Designing a helical minibinder against PF0239

A binder for this site on the UPF0147 protein PF0239, from Pyrococcus furiosus, has to cover nonpolar side chains that lie among charged ones. The mostly helical surface offers a tryptophan and leucines to pack against, but also several glutamates and an arginine, which are costly to take out of water without suitable partners.

Target sequence: MIVEVVVMTNIEERINQIIQVLREQVVQDTAVPRNIRRAAEQAIEALQNKEKEPAVRAADAIAILEEISEDPNMPLHTRTIIWEVLGALEQIK

Starting minibinder: SRARLERRIRRFRESLAEFLEVVRDFVESGSTDRARAARIASIARGFATKRERLLRRAEEIRRAQ

Computed backbone of the complex, before any changes:
């Protein structure tokens, strides 16, 4: 029981940290193209869908972010943020 | 899946070339701006993460063969 509670708490904390990064460093950055900011918003919405298990939420967000990760108009810094986020999402089981 | 991996490696190399120009410009400028240095370090970590993901994917594909 205590182990299950700690594991769930840590997973939700990781998801919230990823959401915060996406919101602060992509969605709110007006230098980032609109389609990329919109994809980040959609990934946040997928991550917040409490009707699904964390691993499913992470997989949905990965699919969204992978789609735009090849966009040549993405600024270099934003591209590396997306790569870091994708790496973190892959750790959510 | 092999074709997709090859495209991602090409994109990774193109992004790395762009980053190396940023680093070269920073070094040649003689700047001691800590914020710019921190930004460069952050970008470098992103490349390290992507490299690890690409290597893992390549190994997965090799094992499936």
């Amino acid at each position: 029981m205590i182990v299950e509670v700690v594991v769930m708490t840590n997973i939700e904390e990781r998801i919230n940290q990823i959401i915060q990064v996406l919101r602060e460093q992509v969605v709110q950055d007006t230098a980032v193209p609109r389609n990329i900011r919109r994809a980040a918003e959609q990934a946040i919405e997928a991550l917040q869908n409490k009707e699904k298990e964390p691993a499913v939420r992470a997989a949905d967000a990965i699919a969204i972010l992978e789609e735009i990760s090849e966009d040549p108009n993405m600024p270099l810094h934003t591209r590396t943020i997306i790569w870091e986020v994708l790496g973190a999402l892959e750790q959510i089981k | 899946s092999r074709a997709r991996l090859e495209r991602r490696i090409r994109r990774f190399r193109e992004s790395l070339a762009e980053f190396l120009e940023v680093v070269r410009d920073f070094v040649e400028s003689g700047s001691t701006d800590r914020a710019r240095a921190a930004r460069i370090a952050s970008i470098a970590r992103g490349f390290a993460t992507k490299r690890e993901r690409l290597l893992r994917r390549a190994e997965e594909i090799r094992r499936a063969q």

All structures and outcomes described here were predicted computationally, and none was tested in the laboratory.

The binder had 65 residues, so any higher number belongs to the target. In the starting model, its first helix placed F12 against target W83, and E18 and F19 against L76. Its second helix set I43 and F47 around target L76 and T80, while R53 and R56 reached toward glutamates. Each variant was made from the running best and compared with it.

R8L, in the first helix, was expected to be a stronger binder than the starting design. The arginine had formed salt bridges with target E66 and E70, whereas leucine simply rested against E70. Exposed salt bridges often yield little net energy, so a less flexible, helix-friendly side chain may have been the better bargain. R8L was carried forward.

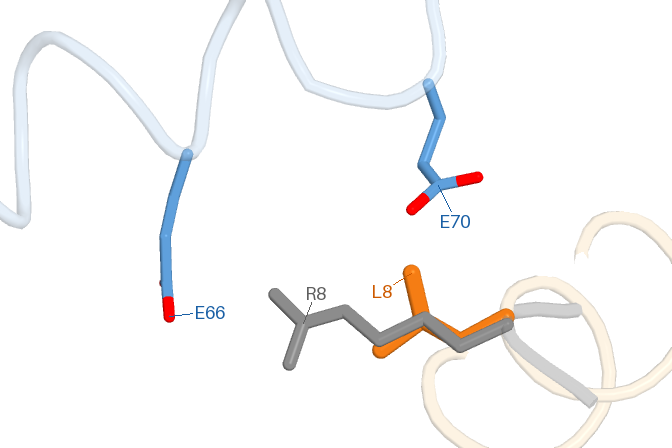
R8L is shown with the old side chain in gray, the new one in orange, and target E66 and E70 in blue. Each close-up shows one of several predicted models, with close polar atoms joined by dashes; a bond that most other predictions lack is treated as absent in the text.

G46M, in the second helix, gave a variant expected to bind far more weakly. The glycine backbone had hydrogen-bonded to target E84, and with methionine the binder could not be placed reliably. The helices probably approached too closely here to admit a long side chain.

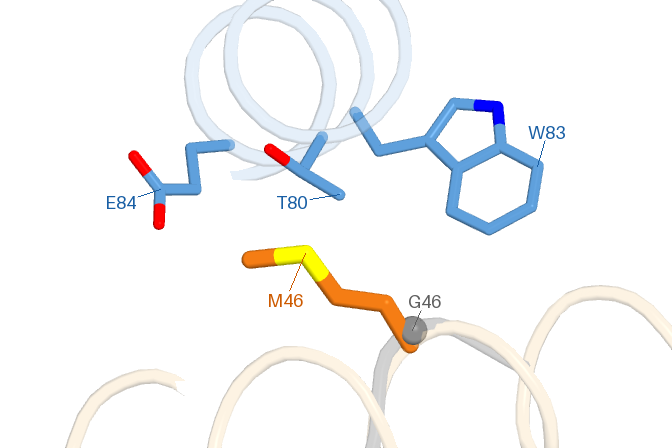
G46M is shown near target T80, W83 and E84, with the old binder superimposed on the new pose.

With S42R, a turn earlier, the expectation was a weaker binder. Serine had only grazed target H77 and E84, and arginine found no lasting partner. Binder R45 came to lie against E84, but R11 lost its hydrogen bond to the E70 backbone and R53 left L86, suggesting a cost spread across the interface.

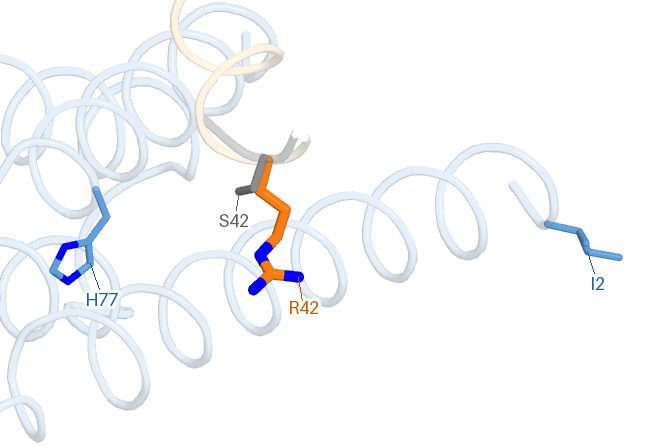
S42R is shown with target I2 and H77.

F47V, in the second helix, was expected to bind about as well as the running best and was not kept. Phenylalanine had lain against target L76, T80 and W83, while valine scarcely reached the latter two. A new salt bridge from binder R7 to E70 and a hydrogen bond from S42 to H77 may have offset the lost packing.

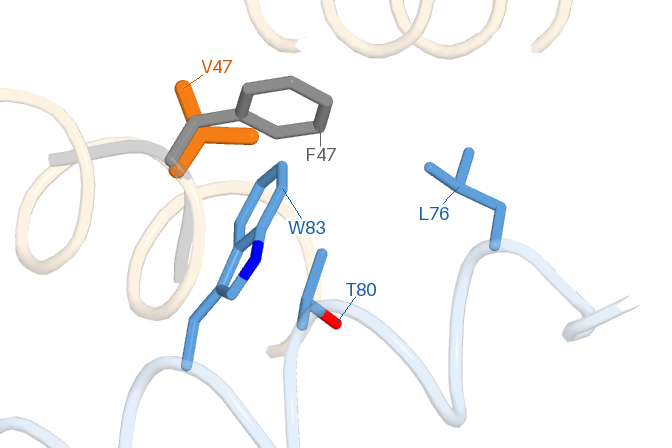
F47V is shown with target L76, T80 and W83.

R39L, earlier in that helix, was expected to be a weaker binder. Leucine preserved the packing against target H77 but not arginine's hydrogen bond to it, and binder I43 also lost touch with that histidine. This position may suit a side chain with some polar character better than a purely aliphatic one.

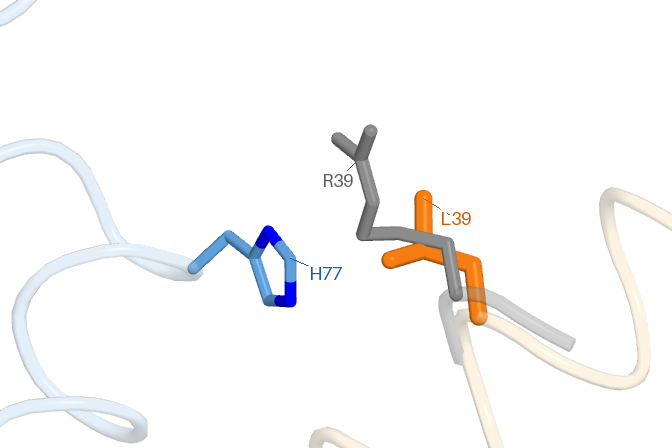
R39L is shown beside target H77.

R57K, toward the far end of the second helix, left the expected binding essentially unchanged. Lysine formed a salt bridge with target E66, where arginine had had no consistent partner. Elsewhere binder R11 lost its bond to the E70 backbone and I43 left L76, perhaps cancelling the gain. The arginine stayed.

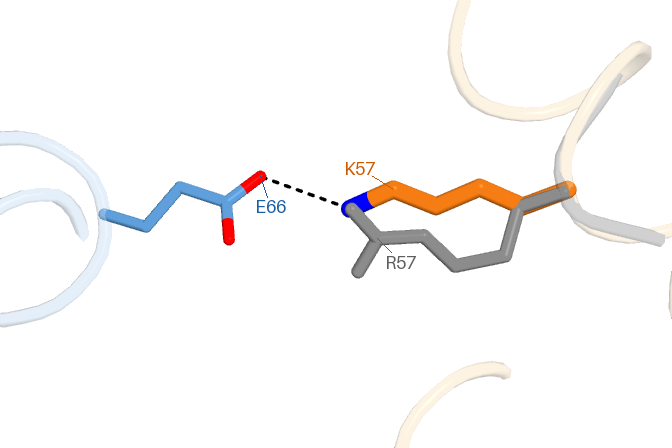
R57K is shown beside target E66.

K50I, in the second helix, produced what was expected to be a weaker binder. Both side chains lay against target W83, but isoleucine could not reproduce lysine's salt bridge to E70. Binder L8 also came away from E70, and F12 from W83. A rigid, branched, nonpolar residue may have fitted less well here than a flexible one with a polar tip.

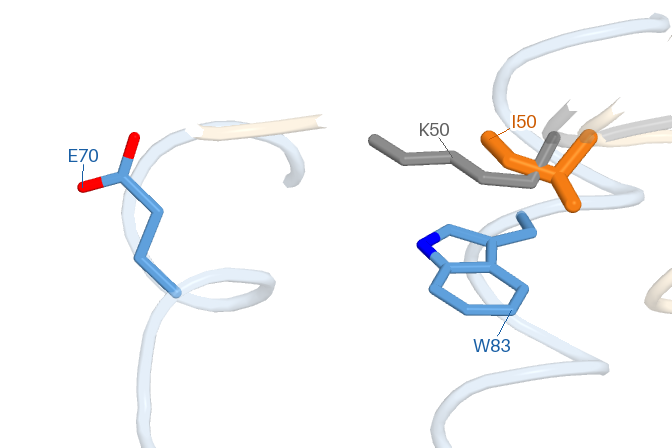
K50I is shown with target E70 and W83.

K50R was expected to be neither a stronger nor a weaker binder, and it was set aside. The binder adopted a different pose, in which arginine paired with target E66 and lay against L86 and E90, replacing lysine's contacts with E70 and W83. Conserving the charge had not conserved the modelled geometry.

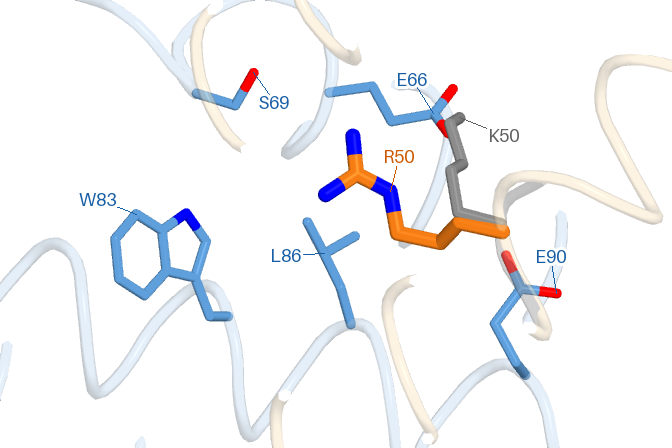
K50R is shown with target E66, S69, W83, L86 and E90, with the old binder overlaid on the new pose.

S15A, in the first helix, was expected to weaken binding. Removing the hydroxyl eliminated a hydrogen bond to target R79, and alanine made only glancing contact with L76, R79 and W83. Binder E18 also left L76. The methyl group apparently offered too little in exchange, even though binder R7 gained a salt bridge to E70.

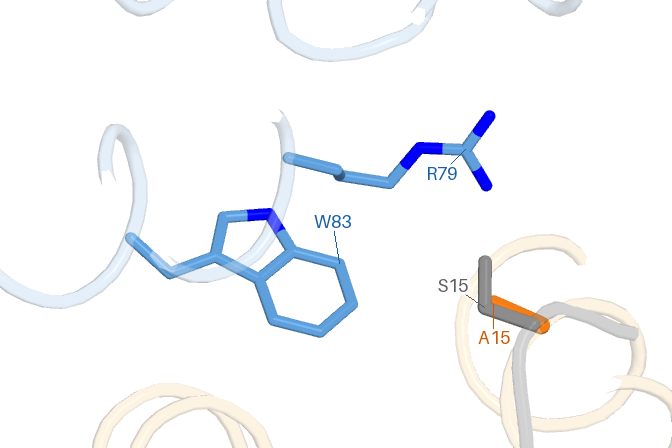
S15A is shown with target R79 and W83.

R39Y made no appreciable difference to expected binding and was not adopted. Tyrosine lay against target H77 without the hydrogen bond that arginine had made, so that bond seemed dispensable. A polar aromatic ring may have partnered the histidine better than leucine did, although the contacts alone did not establish why the two differed.

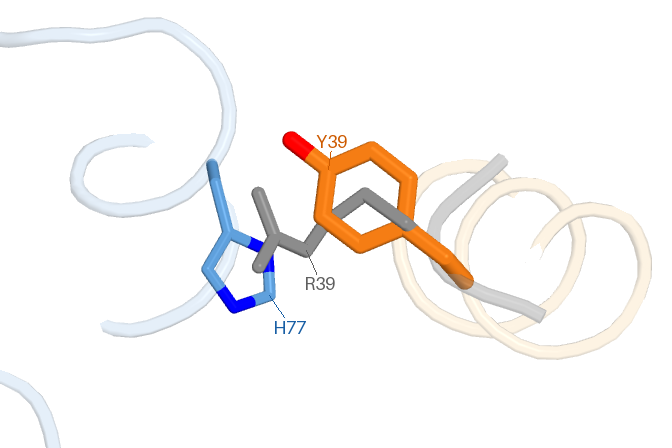
R39Y is shown beside target H77.

F47L was expected to be a weaker binder. Leucine kept phenylalanine's packing against target T80 but not against L76 or W83. Binder F19 also left L76, and the G46 backbone lost its hydrogen bond to E84. Since the smaller valine had been tolerated, lost bulk was an insufficient explanation, and leucine's shape may instead have disturbed the close approach at neighbouring G46.

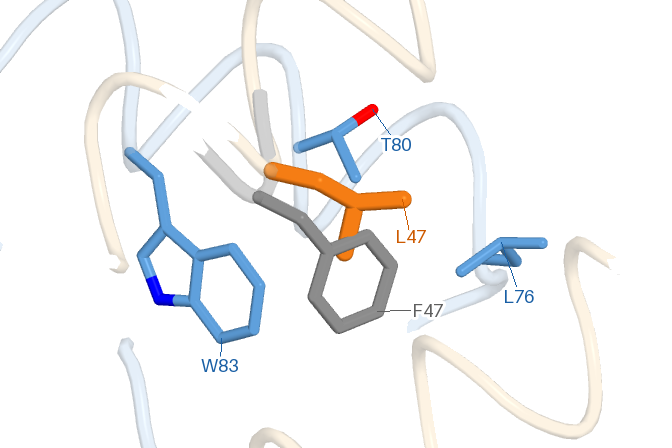
F47L is shown with target L76, T80 and W83.

For S15W, expected binding was on a par with the running best, which still carried only R8L. Tryptophan exchanged the hydrogen bond to target R79 for packing against E70, R79 and W83, while binder F12, E18 and I43 lost contact with W83, L76 and H77, respectively. Unlike alanine, it seemed to supply enough surface to break even.

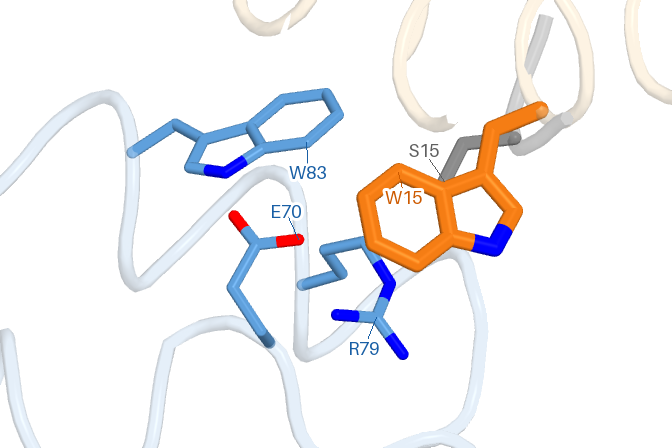
S15W is shown with target E70, R79 and W83.

K50E was expected to be a far stronger binder. Glutamate stayed against target W83 and gave up lysine's salt bridge to E70, but binder R7 now paired with E70 and L8 gained contact with E66. Adding an acid opposite an acidic surface can look unpromising, yet the binder was rich in arginine. Glutamate may have eased repulsion among those residues and let the first helix settle better, while keeping the flexibility and polarity that isoleucine lacked. K50E joined R8L in the running best.

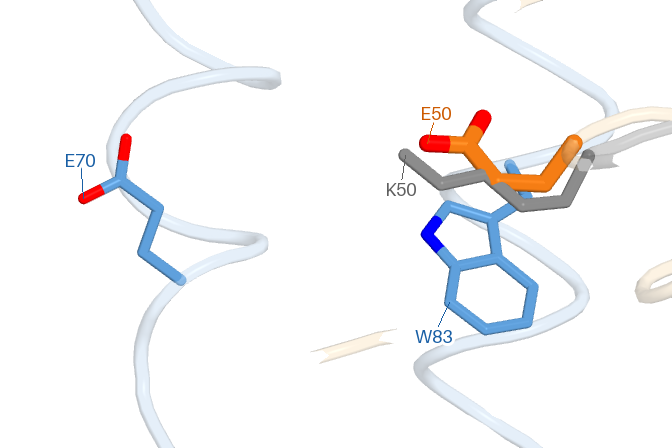
K50E is shown with target E70 and W83.

V22I, in the first helix, was expected to bind much like this new running best. Valine and isoleucine both merely brushed target L76, so the extra carbon apparently buried little. Binder R4 lost a salt bridge to E70 and R39 left H77 at no evident cost. Valine was retained.

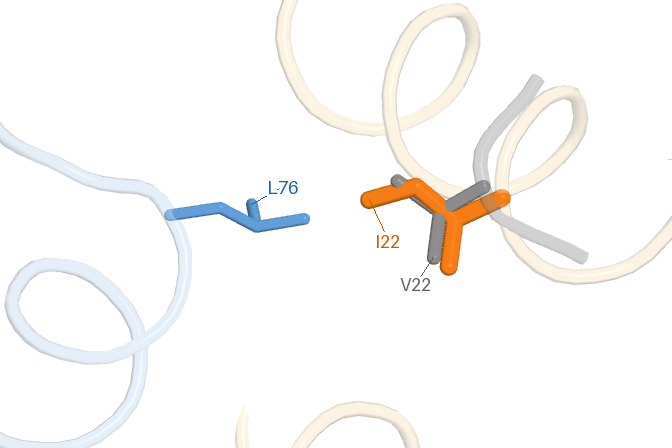
V22I is shown beside target L76.

R53N, in the second helix, was expected to be a far weaker binder. Arginine had bridged target E66 and E90 while lying against L86 and E90, and with asparagine no dependable binding arrangement emerged. A short, neutral amide presumably lacked both the reach and the charge to hold this acidic end of the site.

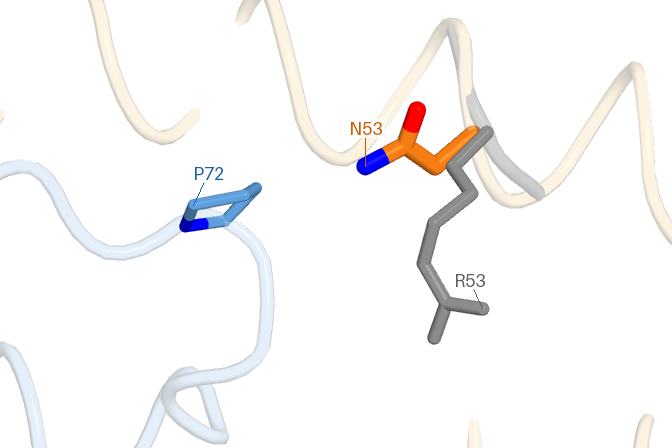
R53N is shown with target P72, with the old binder superimposed on the new pose.

I43M, in the second helix, yielded a variant expected to bind more strongly. Isoleucine had been resting against target L76 and T80, and methionine kept both while also reaching H77. Binder R45 gained a salt bridge to E84 as well. The longer, unbranched chain probably followed this surface more closely. I43M was carried forward with R8L and K50E.

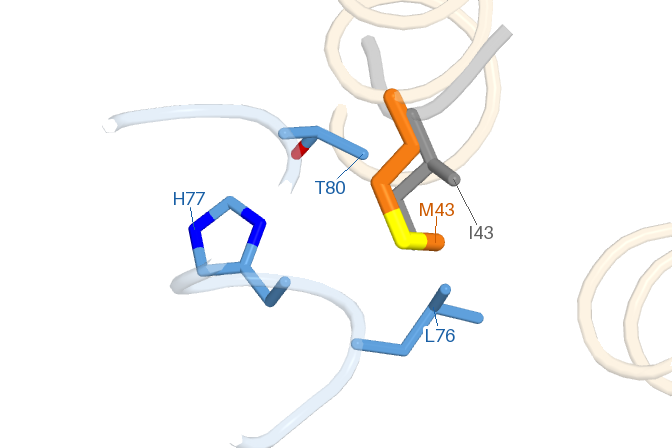
I43M is shown with target L76, H77 and T80.

F12M, in the first helix, was expected to be a comparable binder and was not kept. Methionine lay against target W83 as phenylalanine had, suggesting that nonpolar contact mattered more than aromaticity. Elsewhere binder R39 gained a hydrogen bond to H77, and T49 left E84.

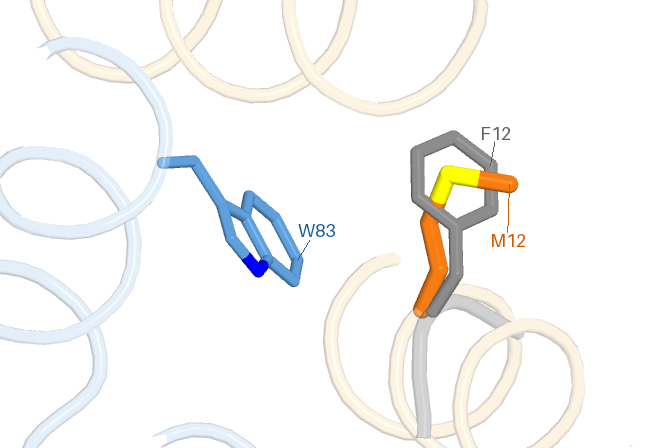
F12M is shown beside target W83.

At the adjacent position, R11F was expected to give a weaker binder. Arginine had hydrogen-bonded to the target E70 backbone and lain against P72 and R79, despite the latter's like charge. Phenylalanine removed that repulsion and contacted E70, D71, R79 and W83, but could not make the hydrogen bond. Covering such polar surroundings with a nonpolar ring was probably a poor exchange.

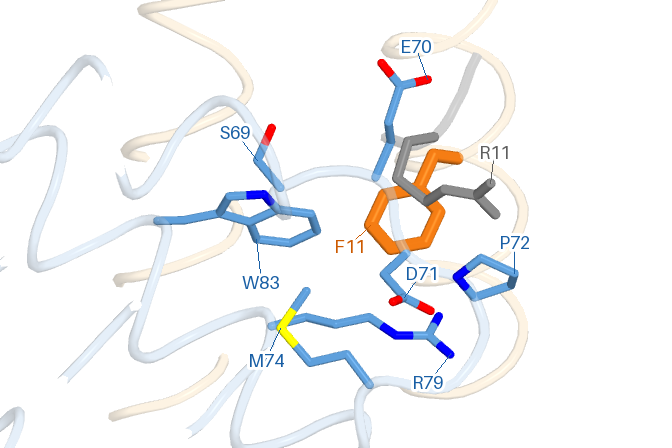
R11F is shown with target residues including E70, D71, P72, R79 and W83.

F19L, further along the first helix, left expected binding about the same and was not adopted. Leucine took over the ring's contact with target L76, which apparently needed only a reasonably sized nonpolar partner. Binder R4 gained contact with E67, while R39 left H77 and T49 left E84.

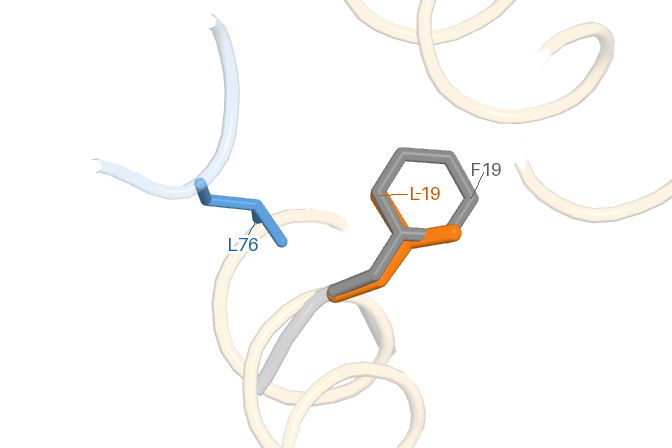
F19L is shown beside target L76.

The best design overall combined R8L, K50E and I43M. It had a confidently modelled interface and was expected to be a far stronger binder than the starting design.

Final sequence: SRARLERLIRRFRESLAEFLEVVRDFVESGSTDRARAARIASMARGFATERERLLRRAEEIRRAQ

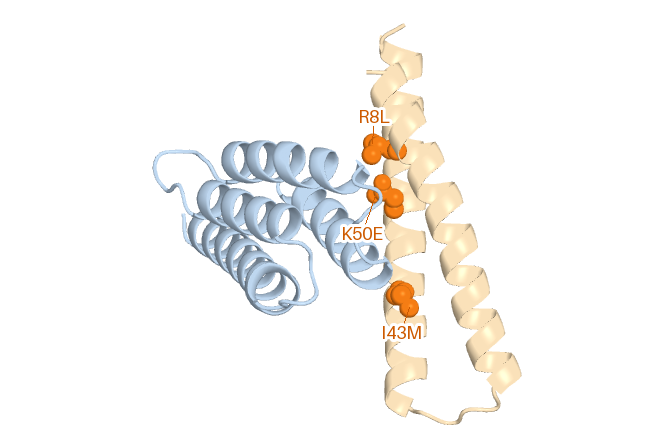
The whole final complex is shown with the target in pale blue, the binder in pale orange, and the side chains from R8L, I43M and K50E as orange spheres.

For this target, the predictions favored a nonpolar centre over L76, T80 and W83, with binder arginines reaching the surrounding glutamates. In that centre they preferred methionine to isoleucine at binder position 43, and accepted either phenylalanine or a suitable nonaromatic substitute at 12 and 19. Position 47 took phenylalanine or valine, but fared worse with leucine. The positions that appeared most important to preserve were G46, close against target E84, and R53, whose long cationic side chain spanned E66 and E90.

Around that centre, the predictions favored leucine at binder position 8, arginine at 11 and, above all, glutamate at 50, so more positive charge was not automatically better against this acidic site. Position 15 accepted either a hydrogen bond to target R79 or broad packing against it, and 39 accepted arginine or tyrosine beside H77. They argued most strongly against bulk at 46 and a short neutral residue at 53, and also against phenylalanine at 11, alanine at 15, leucine at 39, arginine at 42 and isoleucine at 50.